# Designing a nanobody against a halobacterial output domain

The target was a halobacterial output domain-containing protein from Halorubrum.

Target sequence: MTDDHLVSRRYDWNDVAPVVGVVEALSDADGTDPDAVPTLAETVDPEALNELCASASTRDPVTVSFAHAGYDVTVRSDGFVGVDTA

Starting nanobody: QVQLVESGGGLVQPGGSLRLSCAASGFTFDKLWMYWVRQPPGKGLEWVSGISHDGTVKIYADSVEGRFTIIRDNDKKMVYLQMTSLKTEDTAVYYCAKGEFSIYVEDLDYEGQGTQVTVSS

Modelled complex:
């Protein structure tokens, strides 16, 4: 068994902004509309998250971890988003 | 005067654990991101991990993700690096650094003498 995430999604950061991917994954985990997900800017700078995932093409991969809306969120610059209960 | 004082390094066998500490003074600690960077023998500095000013966002290089945990205590002006499952490749002098958000080692300010971690059987 590989991941114990409540929700696991994989994106191409060239096609999907990381902010959008995280909101979608949180929406799936909570069973709510994406519009009902609390604003990520309250927790993590969306521009910084986008920059991290974009810059990974020129640097070693990185993993970002934070808590949002009662969930633990993991974002990898290689496309992975994981959501777990906090 | 800005000071970053690293401690907690040592000699450990592969698979072992260490906890590094960084005591900070001389700047507004809770307004900056804090980082660990390391210098392996005969090599340049390597970015390892970062933590946001309030501790809510943590970032790790892929090579240490899942093994290292960065922690900060703004009341005590301390940064820690909890290292587990250490590998010989983790052998380096570890430095605490500060700055605005960056994953580029050249953007970070490091002032301390560092602390030596040696992972050897």

All structures and outcomes here were computed, with each verdict resting on a predicted interface rather than an experiment.

## CDR3 and the CDR2 region

The first design carried p.Glu106Phe in CDR3 (numbering is sequential along each chain), and predicted binding was essentially unchanged. Neither version docked convincingly, so the starting nanobody remained the template.

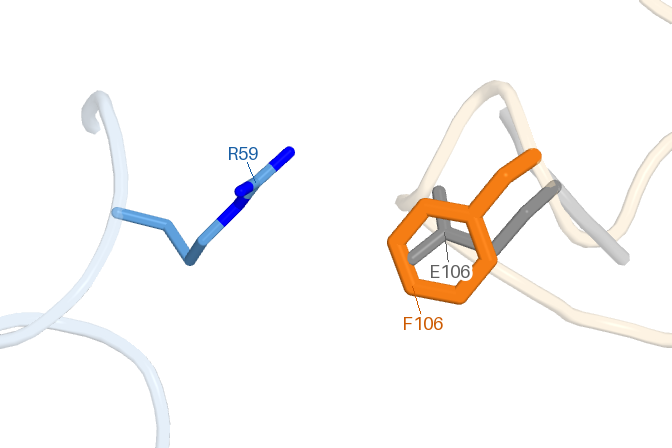
Binder mutation p.Glu106Phe with target Arg59, showing the old side chain in gray, the new one in orange and the target in blue. Here and below, any dashes link polar atoms that lie close in one sampled model; a bond that most other predictions lack is treated as absent in the text.

On the strand leaving CDR2, p.Ile59Arg was predicted to impair binding and was dropped. It replaced a hydrophobic side chain with a charged one, but there was no reliable pose to explain the result.

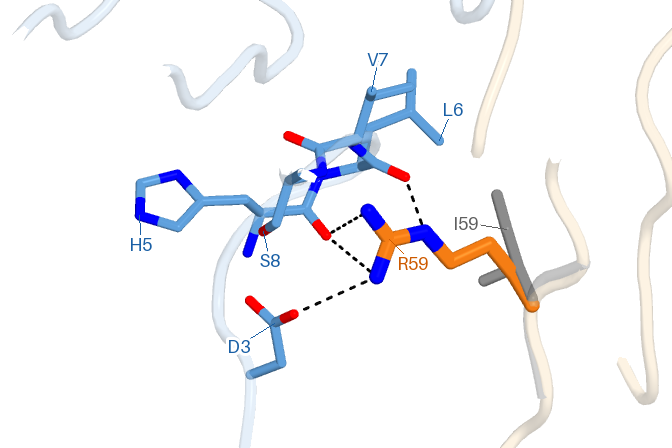
Mutation p.Ile59Arg, with the old binder overlaid on the new pose, beside target Asp3 and His5 to Ser8.

With p.Phe101Met in CDR3, the modelled interface improved greatly, and this design became the template. The nanobody now had a well-defined pose, its Met101 resting on the target's helical Ala48 and Leu52. Flexible methionine may fit this nonpolar surface more easily than a rigid ring.

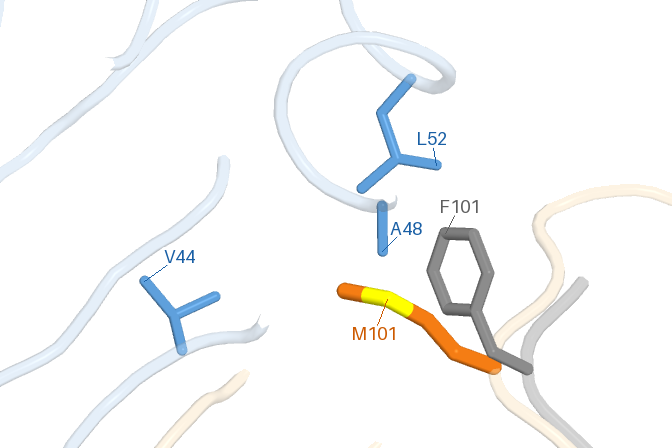
Mutation p.Phe101Met with target Val44, Ala48 and Leu52.

Adding p.Thr56Ile in CDR2 was predicted to improve binding, and it was kept. The swap removed a hydroxyl and added hydrocarbon, yet both side chains only grazed target Thr43, Ser65, Phe66 and Ala67, leaving the gain unexplained.

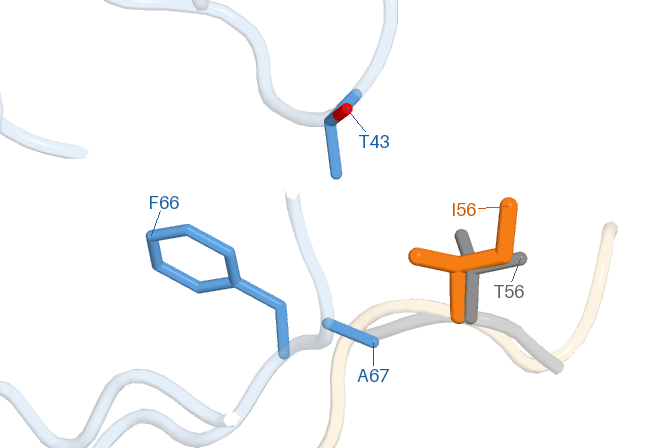
Mutation p.Thr56Ile with target Thr43, Phe66 and Ala67.

In CDR3, p.Tyr104His left predicted binding about level and was not adopted. Tyrosine had brushed target Ser55, Thr58 and Arg59, whereas histidine hydrogen-bonded to Ser55. Elsewhere, the binder gained packing on target Phe66 and Ala56, but its Met101 lost target Leu52 and its Ile103 lost target Arg59. These shifts may have cancelled out.

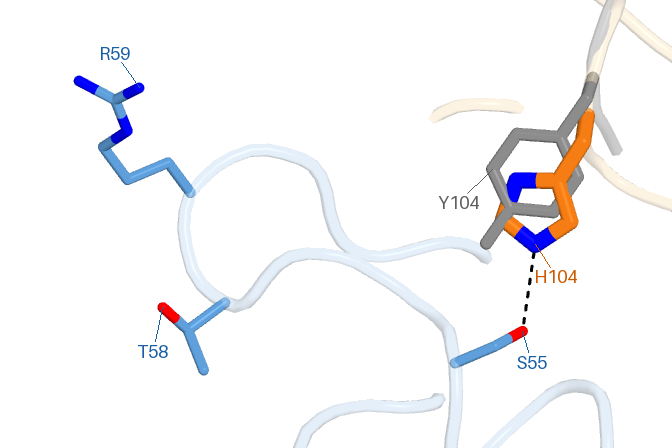
Mutation p.Tyr104His with target Ser55, Thr58 and Arg59.

## Between the target's helix and strand

Combining p.Val57Met, p.Lys58Arg and p.Tyr104His gave a design expected to be a stronger binder, and all three entered the template. Binder Val57 had packed against target Val44, and the longer methionine also reached Leu49. Binder position 58 kept its backbone hydrogen bond to target Ser65.

In CDR3, His104 only brushed target Ser55, Met101 added target Glu51, and Ile103 moved from target Leu52 and Arg59 to Ser55 and Ala56. Better hydrophobic filling by binder Met57 is a plausible explanation, though this design did not isolate it.

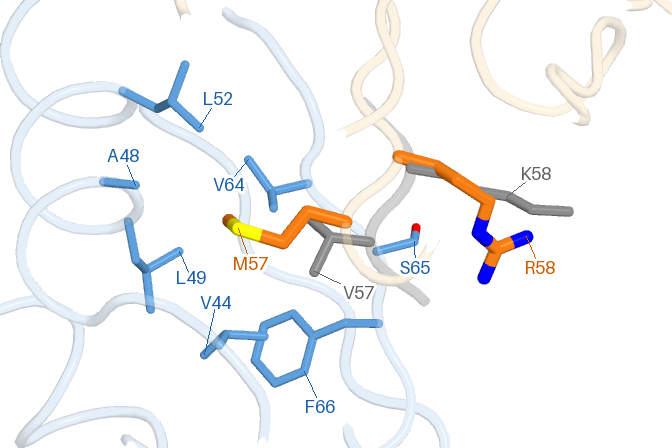
Mutations p.Val57Met and p.Lys58Arg with target residues including Val44, Leu49 and Ser65.

Together, p.Ile56Asn, p.Ile59Gln and p.Met101Val were predicted to impair binding and were discarded. Binder Asn56 hydrogen-bonded to the backbone of target Thr43 and Ala67, binder Val101 retained methionine's partners, and binder Trp33 and Trp47 gained packing. However, binder Ile59 had covered target Leu52, Val62 and Val64, and glutamine lost Val62. A polar amide on that greasy patch may have outweighed the gains.

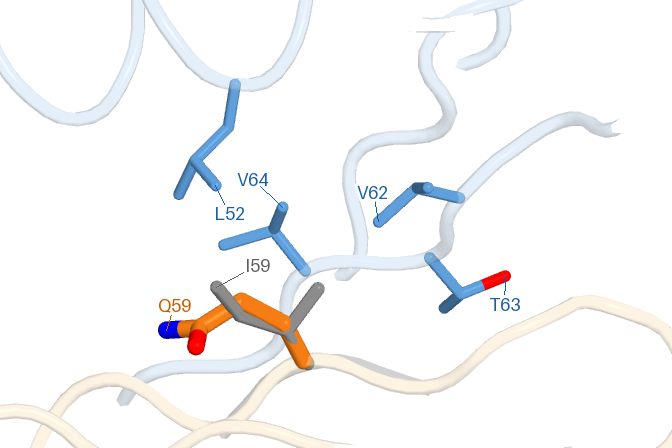
Mutation p.Ile59Gln with target Leu52, Val62, Thr63 and Val64.

With p.Met57Ile, p.Arg58Gly and p.Met101Tyr, the modelled interface deteriorated sharply, and the template stood. No trustworthy pose remained. Both methionines that had packed against the target were replaced, and glycine may have loosened the paired strand, but the effects could not be separated.

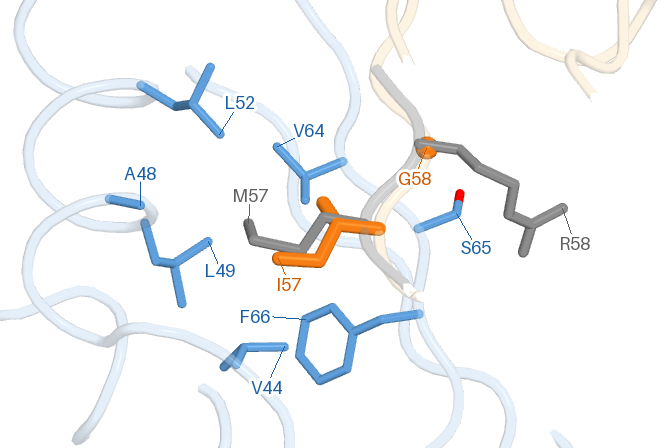
Mutations p.Met57Ile and p.Arg58Gly with target residues including Val44, Leu49 and Ser65.

The next design restored starting residues through p.Met57Val, p.Arg58Lys and p.Met101Phe. It was expected to be a much weaker binder and was set aside. The backbone bond to target Ser65 survived, but binder position 57 lost target Leu49, position 101 lost target Glu51, and binder Ile103 slipped off target Ser55 and Val62. Thinner packing across both loops probably contributed.

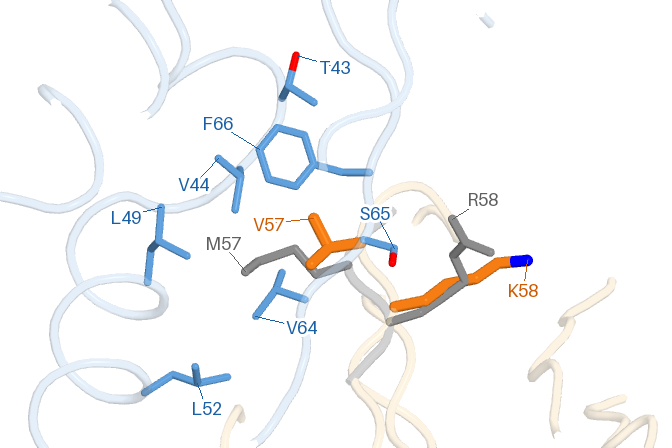
Mutations p.Met57Val and p.Arg58Lys with target residues including Val44, Leu49 and Ser65.

Alone, p.Met57Gly was predicted to impair binding severely, so methionine stayed. Removing the side chain that spanned target Val44 and Leu49 left no reliable pose. This suggests an anchoring role, although glycine's backbone flexibility could also matter.

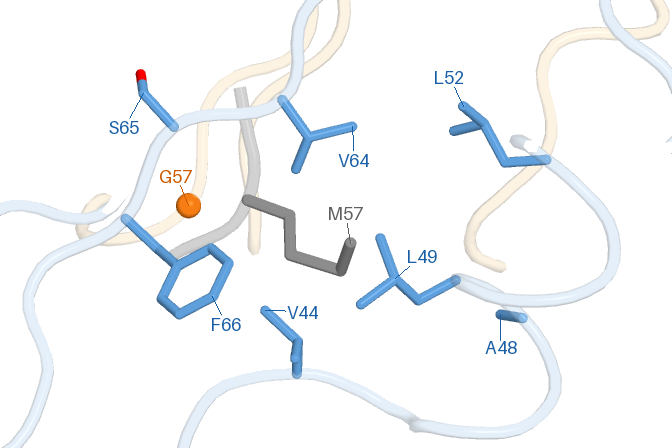
Mutation p.Met57Gly with target residues including Val44, Ala48 and Leu49.

At the same position, p.Met57Phe made the modelled interface deteriorate and was not kept. The ring retained target Val44 and Leu49 and added Val64 and Phe66, so lost contacts were not the explanation. Perhaps the site accommodates a slender, adaptable chain more comfortably than a bulky ring.

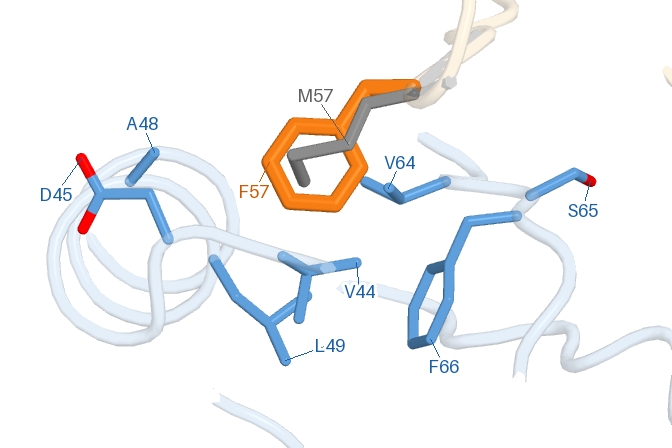
Mutation p.Met57Phe with target residues including Val44, Leu49, Val64 and Phe66.

A design carrying only p.Ile59Gln was expected to be a far weaker binder, and isoleucine remained. Glutamine held on to target Leu52 but lost Val62 and Val64. New packing by binder Trp47 on target Val62, and by binder Met57 on target Ala48, did not compensate. The likely problem is that these aliphatic target side chains offer an amide no hydrogen bonds in exchange for the water it sheds.

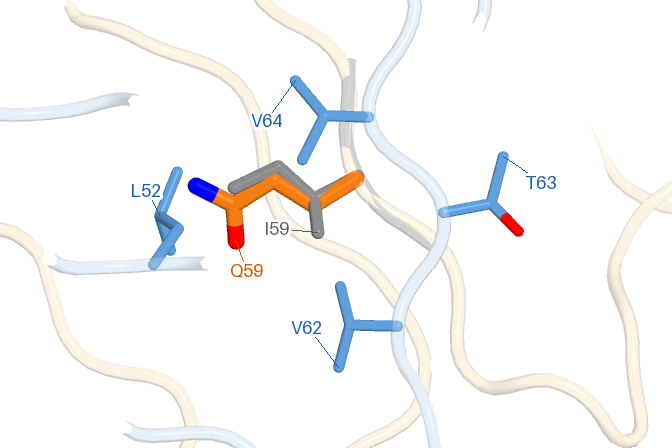
The single mutation p.Ile59Gln with target Leu52, Val62, Thr63 and Val64.

## The helix end and the strand edge

Trimming CDR3 with p.Ile103Val made little difference to predicted binding, and the template was retained. Valine, one carbon smaller but similarly branched, still met target Ser55, Ala56 and Val62. Binder His104 gained a hydrogen bond to the backbone of target Ser55, without evident benefit.

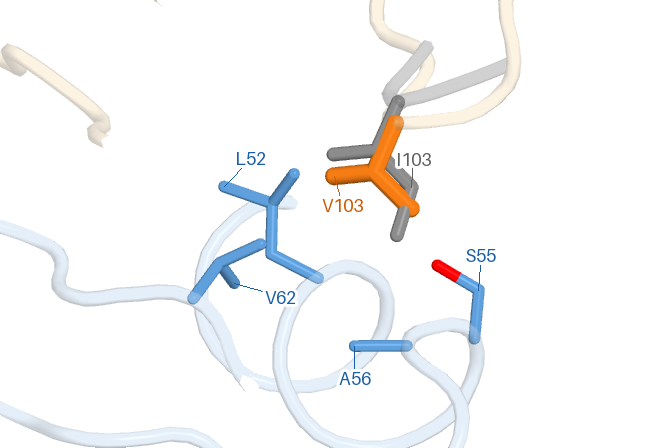
Mutation p.Ile103Val with target Leu52, Ser55, Ala56 and Val62.

After p.Arg58Lys, the modelled interface was about as good as before, so arginine stayed. Both positively charged residues bonded to target Ser65 backbone to backbone, a contact that needs no particular side chain. This suggests that the earlier triple reversion suffered mainly from its changes at binder position 57, 101 or both.

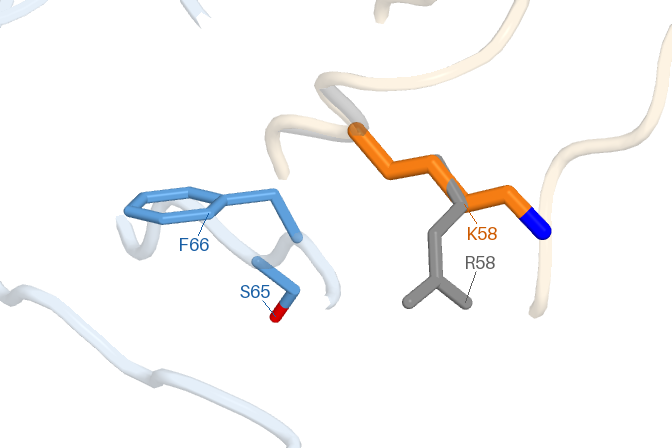
Mutation p.Arg58Lys with target Ser65 and Phe66.

The combination of p.Met57Thr, p.Arg58His and p.Met101Ile was predicted to impair binding greatly and was dropped. Histidine preserved the backbone bond to target Ser65, but the short, polar threonine lost target Leu49 and merely skimmed Val44 and its surroundings. Binder Ile101 lacked the contact with target Glu51, and binder Ile103 lost target Ser55. Reduced packing again seems the likely cause, with no single mutation isolated.

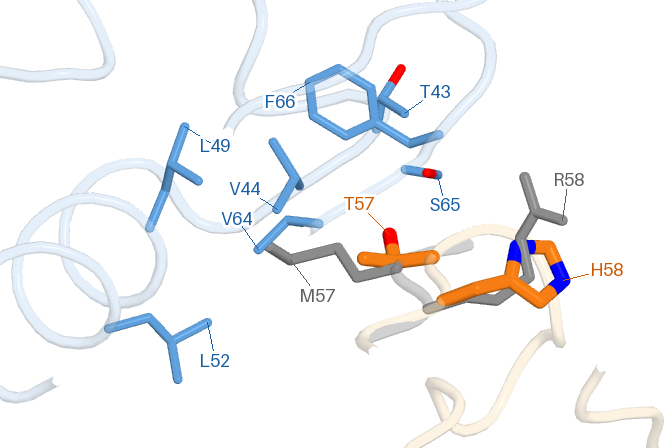
Mutations p.Met57Thr and p.Arg58His with target residues including Val44, Leu49 and Ser65.

With p.Ile103Ala, the nanobody was expected to be a weaker binder, and the template held. Alanine gave up the packing on target Ser55, Ala56 and Val62 and only grazed Leu52. A lone methyl group was apparently too short to cover what valine and isoleucine could.

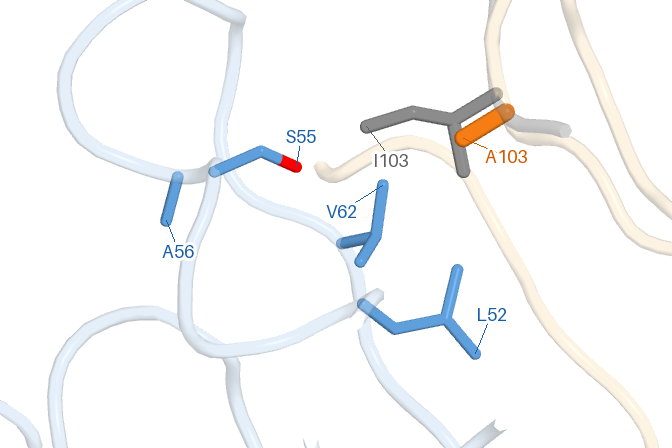
Mutation p.Ile103Ala with target Leu52, Ser55, Ala56 and Val62.

## The whole interface

The best design carried p.Thr56Ile, p.Val57Met, p.Lys58Arg, p.Phe101Met and p.Tyr104His. Its interface was modelled with confidence, and it was expected to be a much stronger binder than the starting nanobody.

Final sequence: QVQLVESGGGLVQPGGSLRLSCAASGFTFDKLWMYWVRQPPGKGLEWVSGISHDGIMRIYADSVEGRFTIIRDNDKKMVYLQMTSLKTEDTAVYYCAKGEMSIHVEDLDYEGQGTQVTVSS

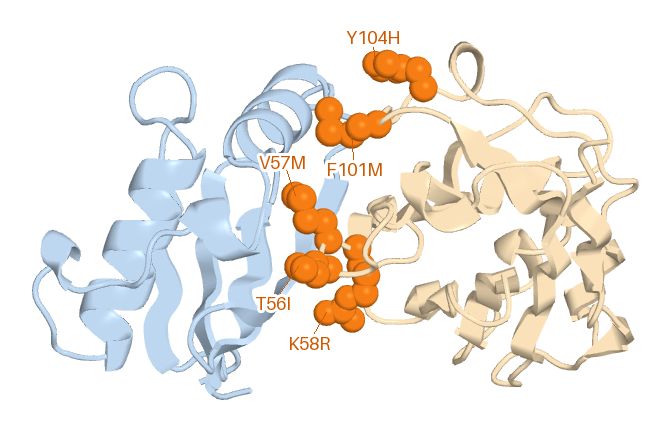
The final complex, with the target in pale blue, the binder in pale orange and side chains that differ from the start as orange spheres.

Against this target, the predictions favored strand pairing beside hydrophobic packing. Binder Arg58, Tyr60 and Asp62 made backbone hydrogen bonds with target Ser65, Thr63 and Pro61, respectively. Binder Asp62 also formed a salt bridge with target Arg76, and binder Glu65 lay against target Thr63. Of these binder positions only 58 was varied, and lysine served about as well as arginine.

For packing, the predictions favored methionine at binder position 57 to reach target Val44 and Leu49, and isoleucine at 59 to cover target Leu52, Val62 and Val64. In CDR3, they preferred methionine to phenylalanine at 101, against target Ala48, Glu51 and Leu52, and accepted isoleucine or valine at 103. The choices to avoid were glycine or phenylalanine at 57, polar or charged residues at 59, and alanine at 103. Nonpolar side chains of suitable length and shape appeared to matter more than simply adding contacts.